A helical minibinder against a Telluria group VOC family protein

The binder covers a patch of the target where several strands meet short helices and loops, mixing hydrophobic side chains with histidines, arginines and exposed backbone. The target is a VOC family protein from the Telluria group, possibly just one domain of it, and the 79-residue binder lays its first two helices against it.

Target sequence: MQAIPTLYFPGACDLALSFYRDAVGADILFHHRVGDIVDAAHVRPGTAHLTLRAGLVIGGVRFYLAGGHGVGTGFQGVSLTLSCASADEAERMLAALADGGAVQMPLRATAWAEVFGTVVDRFGLHWIIEAGKRHDAA

Starting binder sequence: SNLTPKEREIKELKELNEFIVGIMQDYLYMLSQTDDPDFREEYIELIRALAERAEKNLVKSGGDKGIEKAVKEILAKIN

Backbone model:
């Protein structure tokens, strides 16, 4: 059994795929567009290129992304944690995710991690970024 | 693989229909999250178009009672 989260990006799924590939090194497993699955006669003109669903891997975790037309209102009740191999990687990931978004907590040392910080990205997804040596949640 | 070309086609159509039902559920959820009449219309049109493709795949693959039930239940929610 495997749990696969679905992240909804109404009107912005193509942008989200490109952003996460560049920002956090996400791998695209598959990408289904409207025109790949649905006959053009049953599709609104000009929408065949829109994403129906894509598969994405971030740090070995699989996600589904979905969203054709629409406007997203962000995310509630969810955060993704990137446990980075080094402070340098954590700095790069935080800075990349902050592009078009907002750092909520700059990276700093804590009792449980060498560096820890938080950021909300341009789509409203919340991230926790850490790299640690002592008492890491392992 | 030891599958014939026809057996491979049937397997692929069945796998595609599992994906299609999952996508229909995604857009049913997105439909429930908006009151905007244009987005609602687009989501309903997509769900109906996906159902059409799933029905064509069912004919080509020899049917699947679970997929048939799922498609009908989803369509009932948008009528």
């Amino acid at each position: 059994m495997q749990a696969i989260p679905t992240l909804y990006f109404p009107g912005a799924c193509d942008l989200a795929l490109s952003f996460y590939r560049d920002a956090v090194g996400a791998d695209i497993l598959f990408h289904h567009r409207v025109g790949d699955i649905v006959d053009a006669a049953h599709v609104r003109p000009g929408t065949a290129h829109l994403t129906l669903r894509a598969g994405l891997v971030i740090g070995g975790v699989r996600f589904y992304l979905a969203g054709g037309h629409g406007v997203g209102t962000g995310f509630q009740g969810v955060s993704l944690t990137l446990s980075c191999a080094s402070a340098d990687e954590a700095e790069r990931m935080l800075a990349a995710l902050a592009d078009g978004g907002a750092v909520q907590m700059p990276l700093r040392a804590t009792a449980w991690a060498e560096v820890f910080g938080t950021v909300v990205d341009r789509f409203g997804l919340h991230w926790i970024i850490e790299a640690g040596k002592r008492h890491d949640a392992a | 693989s030891n599958l014939t070309p026809k057996e491979r086609e049937i397997k692929e159509l069945k796998e595609l229909n599992e994906f299609i039902v999952g996508i229909m559920q995604d857009y049913l959820y997105m439909l429930s999250q908006t009151d905007d009449p244009d987005f609602r219309e687009e989501y309903i049109e997509l769900i109906r178009a996906l159902a059409e493709r799933a029905e064509k795949n069912l004919v080509k693959s020899g049917g699947d009672k679970g997929i048939e039930k799922a498609v009908k239940e989803i369509l009932a929610k948008i009528n």

Every structure and outcome here is computed rather than measured, with each verdict on binding resting on how a predicted interface is rated. Each trial changes the best design so far and is compared with it.

Trial 1. The changes are M30->S and F39->H. In the binder's first helix, M30 rests on target Y8, P10 and G67; in the second, F39 covers the target's H69, G70 and V71. The result is a large predicted loss. Binder H39 hydrogen-bonds to the target's G70 backbone, but S30 only grazes G68 and V71. Less surface is probably buried, though either change could be responsible.

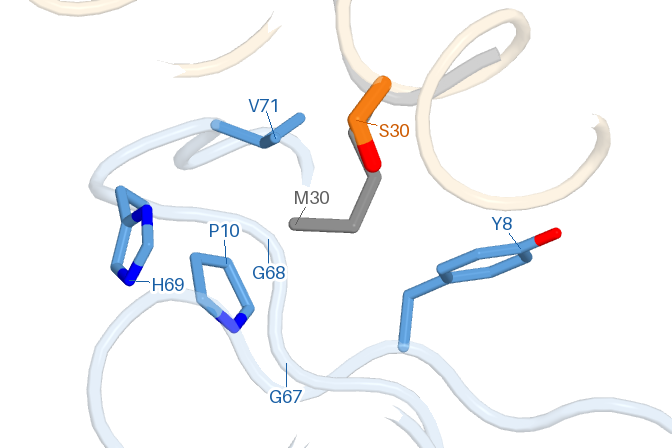
M30->S near target Y8, P10 and G67, with the old side chain gray, the new one orange and target residues blue. In every panel, a dashed line is a polar contact in that particular model; the text counts only contacts that most of the models share.

Trial 2. G22->A and D26->T alter the first helix. Binder G22 hydrogen-bonds through its backbone to target R53, while D26 forms a salt bridge with that arginine, hydrogen-bonds to Y8 and touches A66. A predicted loss follows. Binder A22 hardly meets the arginine, and T26 only leans on target Y8. Losing this polar network is the likely cost.

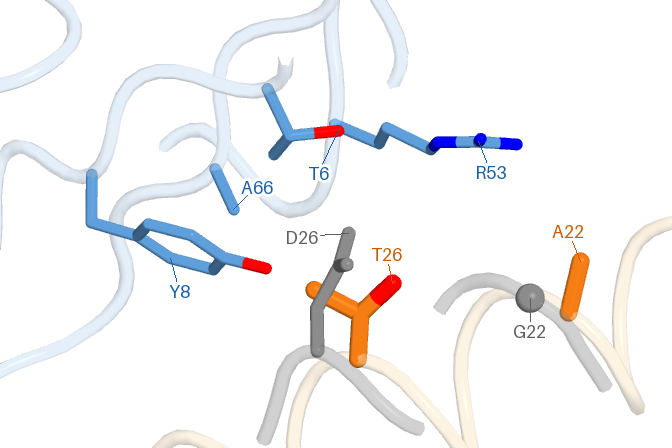
D26->T and G22->A beside target Y8, R53 and A66.

Trial 3. D26->M, Y29->L and F39->Y replace the binder's link to target Y8 and R53, another contact with Y8, and the ring over the H69 loop. Together they give a predicted loss. Binder L29 still touches target Y8, while Y39 keeps only G70. M26 reaches the aspartate's partners without its hydrogen bond or charge, suggesting that filling this space is not enough.

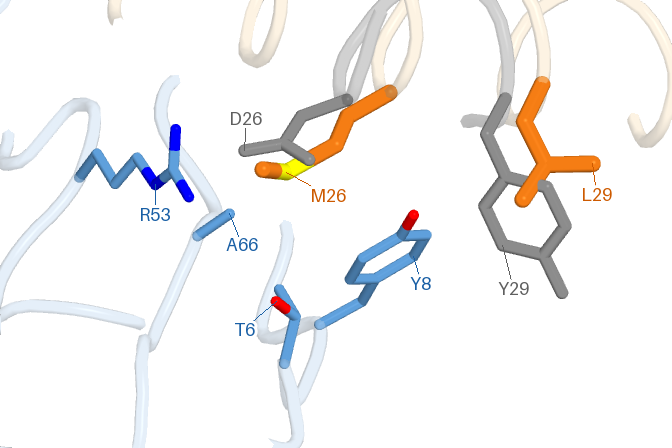
D26->M and Y29->L near target Y8, R53 and A66.

Trial 4. Y29->H and Y43->K exchange two binder tyrosines, one against target Y8, the other lying on H69 and hydrogen-bonding to its backbone. The predicted loss is large. The binder cannot be placed reliably, so there are no new contacts to read. Lysine may be a poor substitute for the ring, but its effect is not isolated.

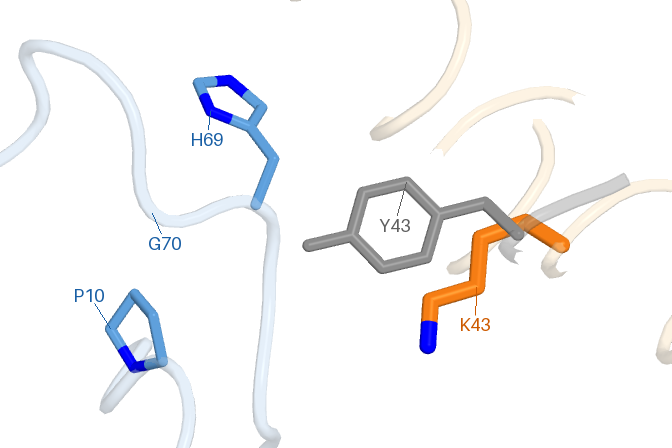
Y43->K with target P10, H69 and G70.

Trial 5. E42->R, A49->L and E52->D run along the second helix. Binder E42 touches target R44 and hydrogen-bonds to H69, A49 sits against V38 and H42, and E52 also meets H42. This brings a large predicted loss, with no trustworthy binding mode. Repulsion from target R44 or crowding by the leucine could each contribute.

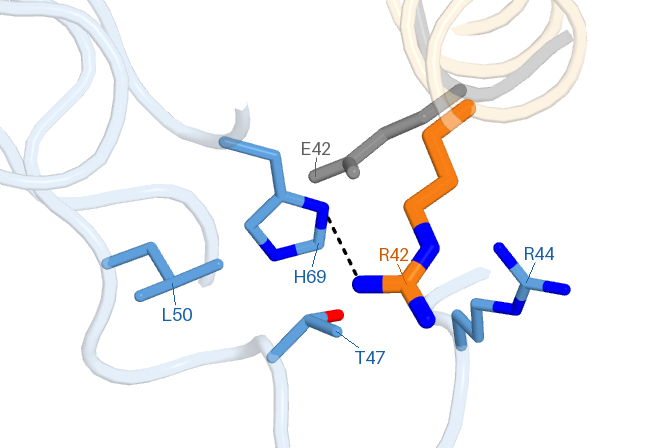
E42->R beside target R44 and H69.

Trial 6. The changes are E45->G, E52->S and R53->M. Binder E45 pairs with target R44, E52 touches H42, and binder R53 lies on I37 and hydrogen-bonds to its backbone. The outcome is a predicted loss. Binder G45 makes no lasting contact, S52 only brushes target H42, and M53 shifts onto V38 and D39. Methionine cannot supply the arginine's hydrogen bond, one plausible cause among several.

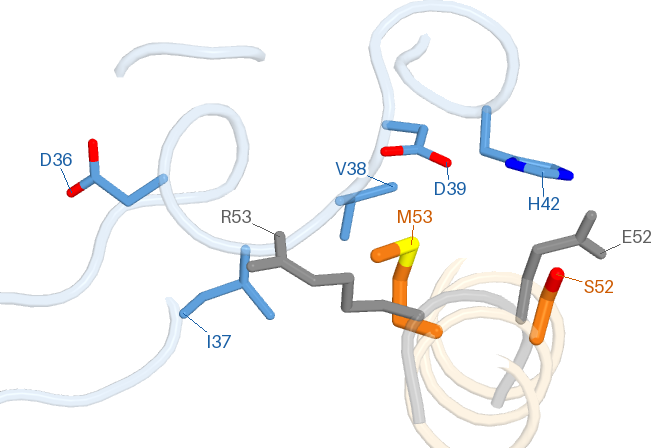
R53->M and E52->S near target I37, V38, D39 and H42.

Trial 7. D38->N alters a binder residue that skims target R44, and R53->N shortens the one holding target I37. The pair produces a large predicted loss, and the model finds no dependable placement. Asparagine may be too short to reach that backbone, although this remains a guess.

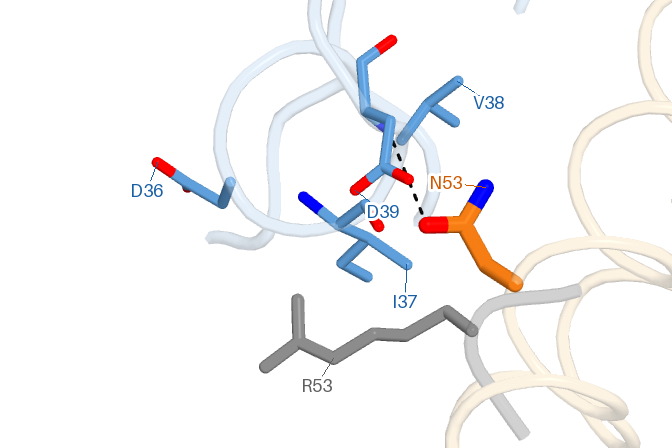
R53->N beside target D36, I37, V38 and D39.

Trial 8. I23->Q and E52->N replace the binder's contacts with target L52 and R53, and with H42, respectively. They amount to a predicted loss. Binder Q23 keeps the same neighbours, N52 scarcely reaches target H42, and binder F19 moves off target F30. An amide probably suits the target's leucine less well than isoleucine does.

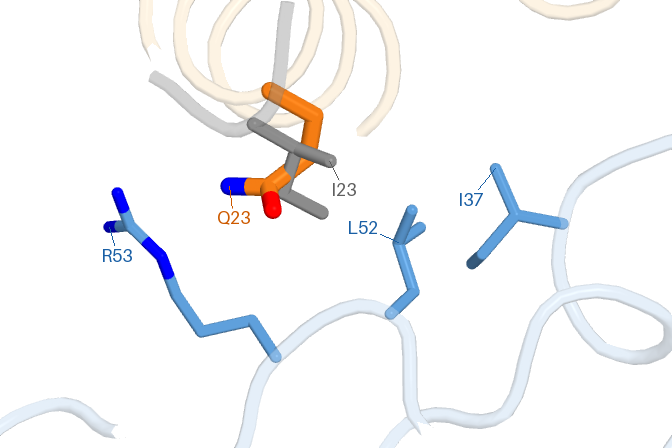
I23->Q near target I37, L52 and R53.

Trial 9. F19->D removes a binder ring lying on target F30 and H32, and E45->Q neutralizes a salt-bridge partner of target R44. The design shows a predicted gain, and both changes are carried forward. Binder D19 hydrogen-bonds to target H32, which I23 now touches too, while Q45 has no stable partner. Binder Y27 trades several backbone hydrogen bonds for one to target H69. The histidine at 32 may prefer a polar partner, but neither change is tested alone.

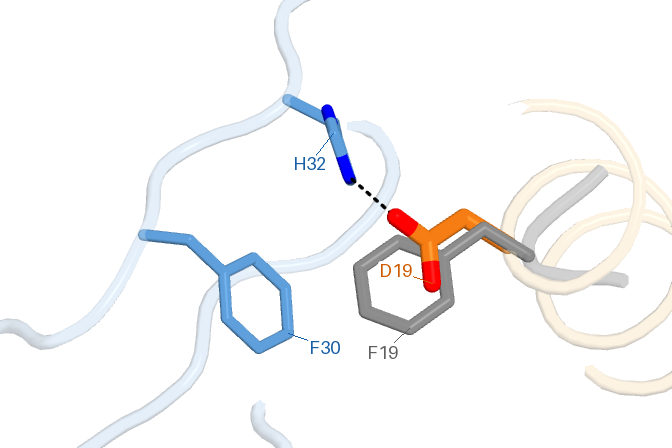
F19->D beside target F30 and H32.

Trial 10. In F39->H and Y43->W, the binder's outgoing phenylalanine touches target G70 and V71, and its tyrosine holds H69. A predicted loss results. Binder H39 retains only target G70, while W43 keeps the backbone hydrogen bond and adds P10. The contacts do not clearly explain the outcome.

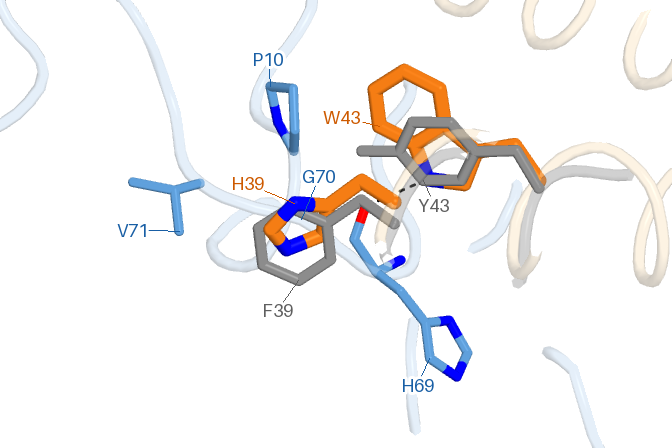
Y43->W and F39->H near target P10, H69, G70 and V71.

Trial 11. F39->D replaces that same binder ring over target G70 and V71, and A49->G trims a methyl group resting on H42. This is a predicted gain, and both changes stay. Binder D39 hydrogen-bonds to target H69, G49 only skims V38 and H42, and binder Y27 regains backbone bonds to L52 and G67. A carboxylate plausibly suits the histidine, though extra room from the glycine may also help.

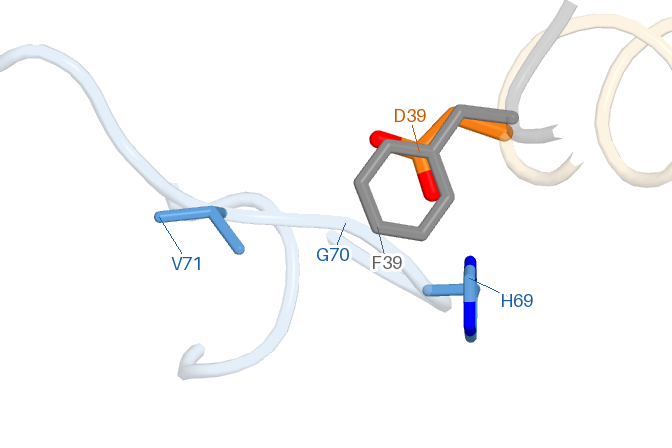
F39->D beside target H69, G70 and V71.

Trial 12. The changes are D38->Y and E42->A. Binder D38 now just brushes target H69, while E42 touches it and forms a salt bridge with R44. The model returns a predicted loss. Binder Y38 lies on target R44 and makes a backbone hydrogen bond to it, but A42 hardly reaches either partner, probably leaving a gap.

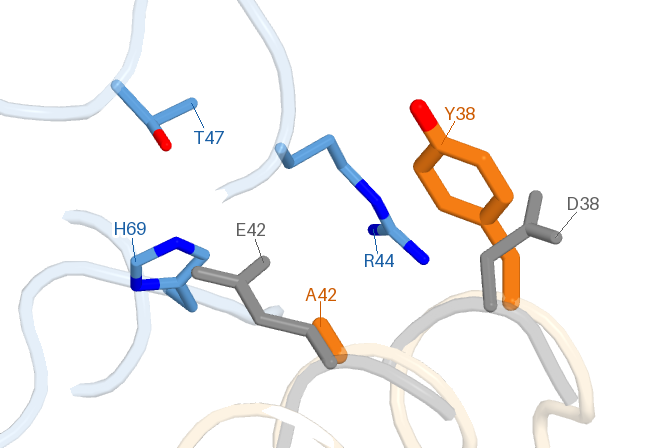
E42->A and D38->Y near target R44, T47 and H69.

Trial 13. K6->R, M30->Q and E42->W are made together. Binder K6 has no lasting contact, M30 covers target Y8, P10 and G67, and E42 spans R44 and H69. Predicted binding is essentially unchanged, so none is kept. Binder R6 stays free, Q30 hydrogen-bonds to the target's G67 backbone, and W42 spreads over R44, T47, L50, G68 and H69. Binder D38 takes over the salt bridge, so new contacts may simply balance lost ones.

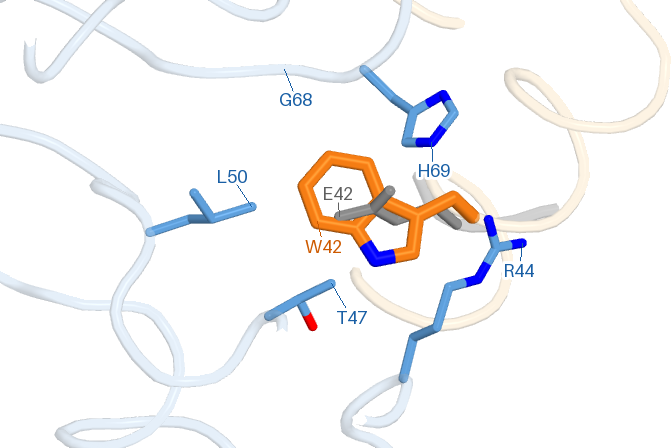
E42->W among target R44, T47, L50, G68 and H69.

Trial 14. D38->S, Q45->R and L50->Y alter the binder's glancing contact with target H69, the hydrogen bond Q45 now makes to H42, and the leucine against V38. The predicted loss is large, with no convincing arrangement of the complex. The tyrosine may be too bulky, or the arginine too close to target R44.

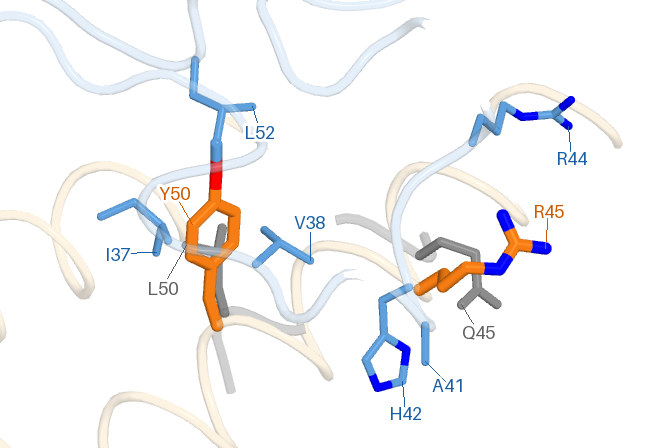
L50->Y and Q45->R near target I37, V38, H42 and R44.

Trial 15. M30->F replaces the binder methionine on target Y8, P10 and G67, and R48->S shortens a side chain that grazes H42. There is neither a predicted gain nor a loss, and the changes are dropped. Binder F30 still meets target Y8 and G67, and S48 remains peripheral. Position 30 seems to accept several side chains large enough to reach Y8.

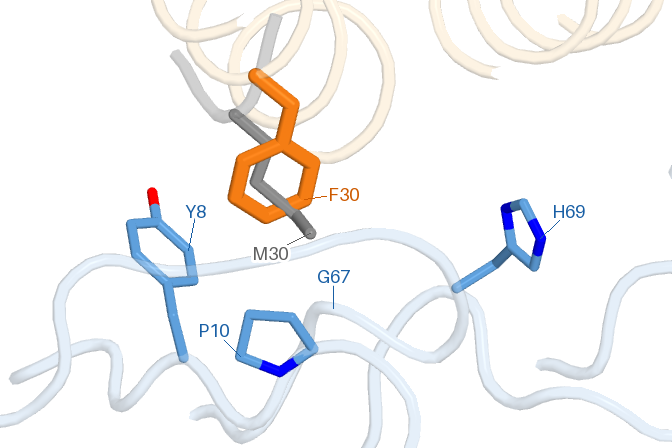
M30->F beside target Y8, P10 and G67.

Trial 16. D38->S and L50->P change the binder residues that skim target H69 and rest on V38. They give a predicted loss. Binder S38 has no steady partner, and although P50 touches target I37 and V38, the hydrogen bonds from binder G22 and Q45 disappear. Proline may distort the helix enough to disturb distant contacts.

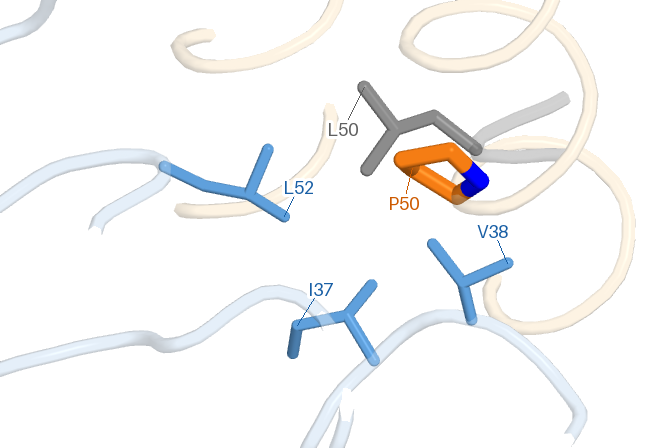
L50->P near target I37, V38 and L52.

Trial 17. D38->Y comes with E42->H, replacing the binder's light touch on target H69 and the glutamate between R44 and H69. Predicted binding holds level, and neither is adopted. Binder Y38 again lies on target R44, while binder H42 touches both partners and hydrogen-bonds to H69. Only position 42 differs from trial 12, so histidine outperforms alanine here, probably by filling the space.

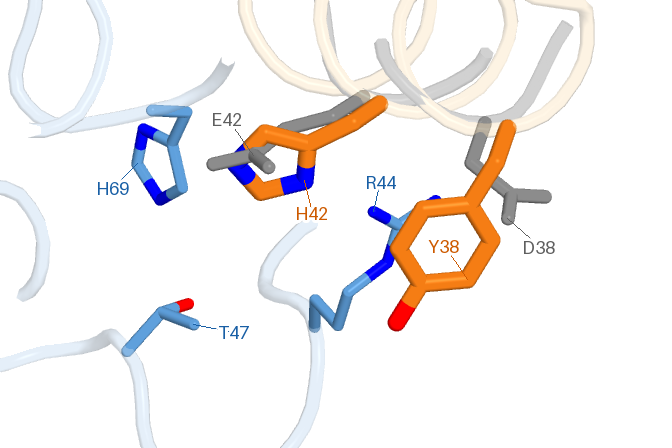
E42->H and D38->Y near target R44, T47 and H69.

Trial 18. Y27->A joins M30->Q and E42->W. Binder Y27 lies on target L52 and G67 and hydrogen-bonds to the backbone of both and of G68; M30 covers Y8, P10 and G67, and E42 spans R44 and H69. The result is a predicted gain, and all three are kept. Binder A27 makes no lasting contact, Q30 bonds to the target's G67 backbone, and W42 reaches V34 as well as R44, L50, G68 and H69. Trial 13 differs only at position 27 and the noncontacting position 6, which points to Y27->A as decisive in this combination. Removing the tyrosine may let the tryptophan settle deeper.

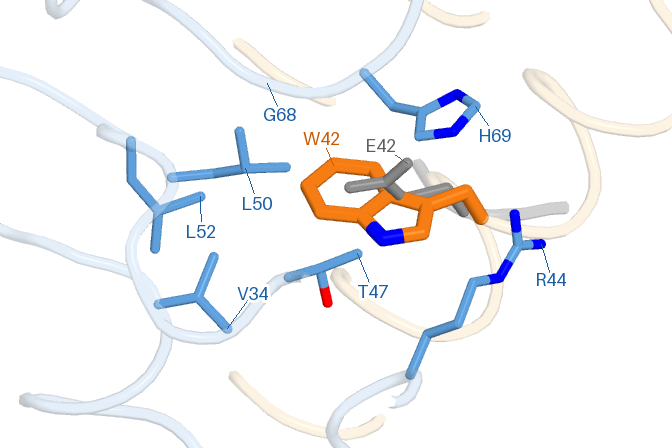
E42->W among target V34, R44, L50, G68 and H69.

Trial 19. K6->R and K65->A change lysines in the binder's first and third helices, neither in steady contact with the target. The prediction is effectively flat, and neither is retained. The replacements also stay clear of the target, which likely explains it.

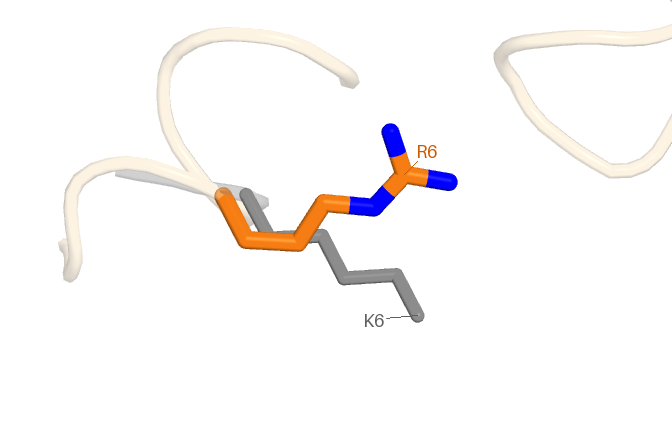
K6->R, with no target residue close enough to be drawn.

The best design overall comes from trial 18 and carries F19->D, Y27->A, M30->Q, F39->D, E42->W, E45->Q and A49->G. It represents a large predicted gain over the start, with a confidently modelled interface.

Final binder sequence: SNLTPKEREIKELKELNEDIVGIMQDALYQLSQTDDPDDREWYIQLIRGLAERAEKNLVKSGGDKGIEKAVKEILAKIN

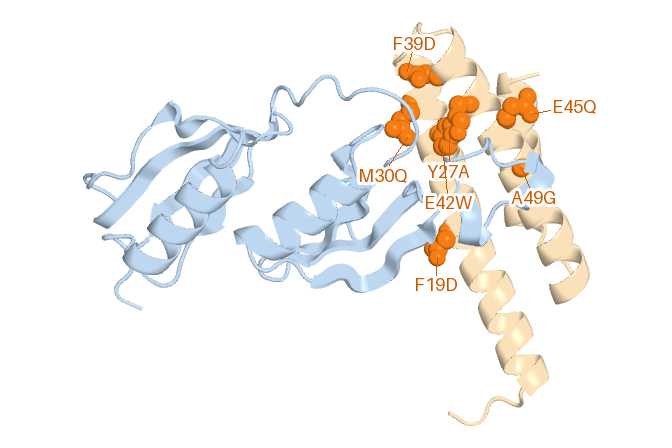
The whole final complex, with the target pale blue, the binder pale orange and side chains that differ from the start as orange spheres.

The predictions favor a binder with well-placed acids around a hydrophobic centre, although grouped changes leave most individual contributions uncertain. On the first helix, they favor D26 against target Y8 and R53, G22 beside that arginine, D19 against H32, and I23 on L52. Binder Y29 and Q30 cover target Y8, with the glutamine also bonding to the G67 backbone.

On the second helix, the preferred arrangement is a large aromatic at 42, reaching target V34 and the H69 loop, paired with a small residue at binder position 27. Binder D39 and Y43 hold target H69, D38 pairs with R44, and G49 keeps the helix slim beside H42. Binder I20, L46 and L50 cover target I37, L52 and V38, while the binder's R53 bonds to the I37 backbone and, with K56, meets target D39.

The predictions argue against removing the binder's charge at 26 or 53, replacing Y43, shrinking 30 to serine or 42 to alanine, and putting proline or tyrosine at 50. New positive charges near target R44 also appear only in designs with large predicted losses.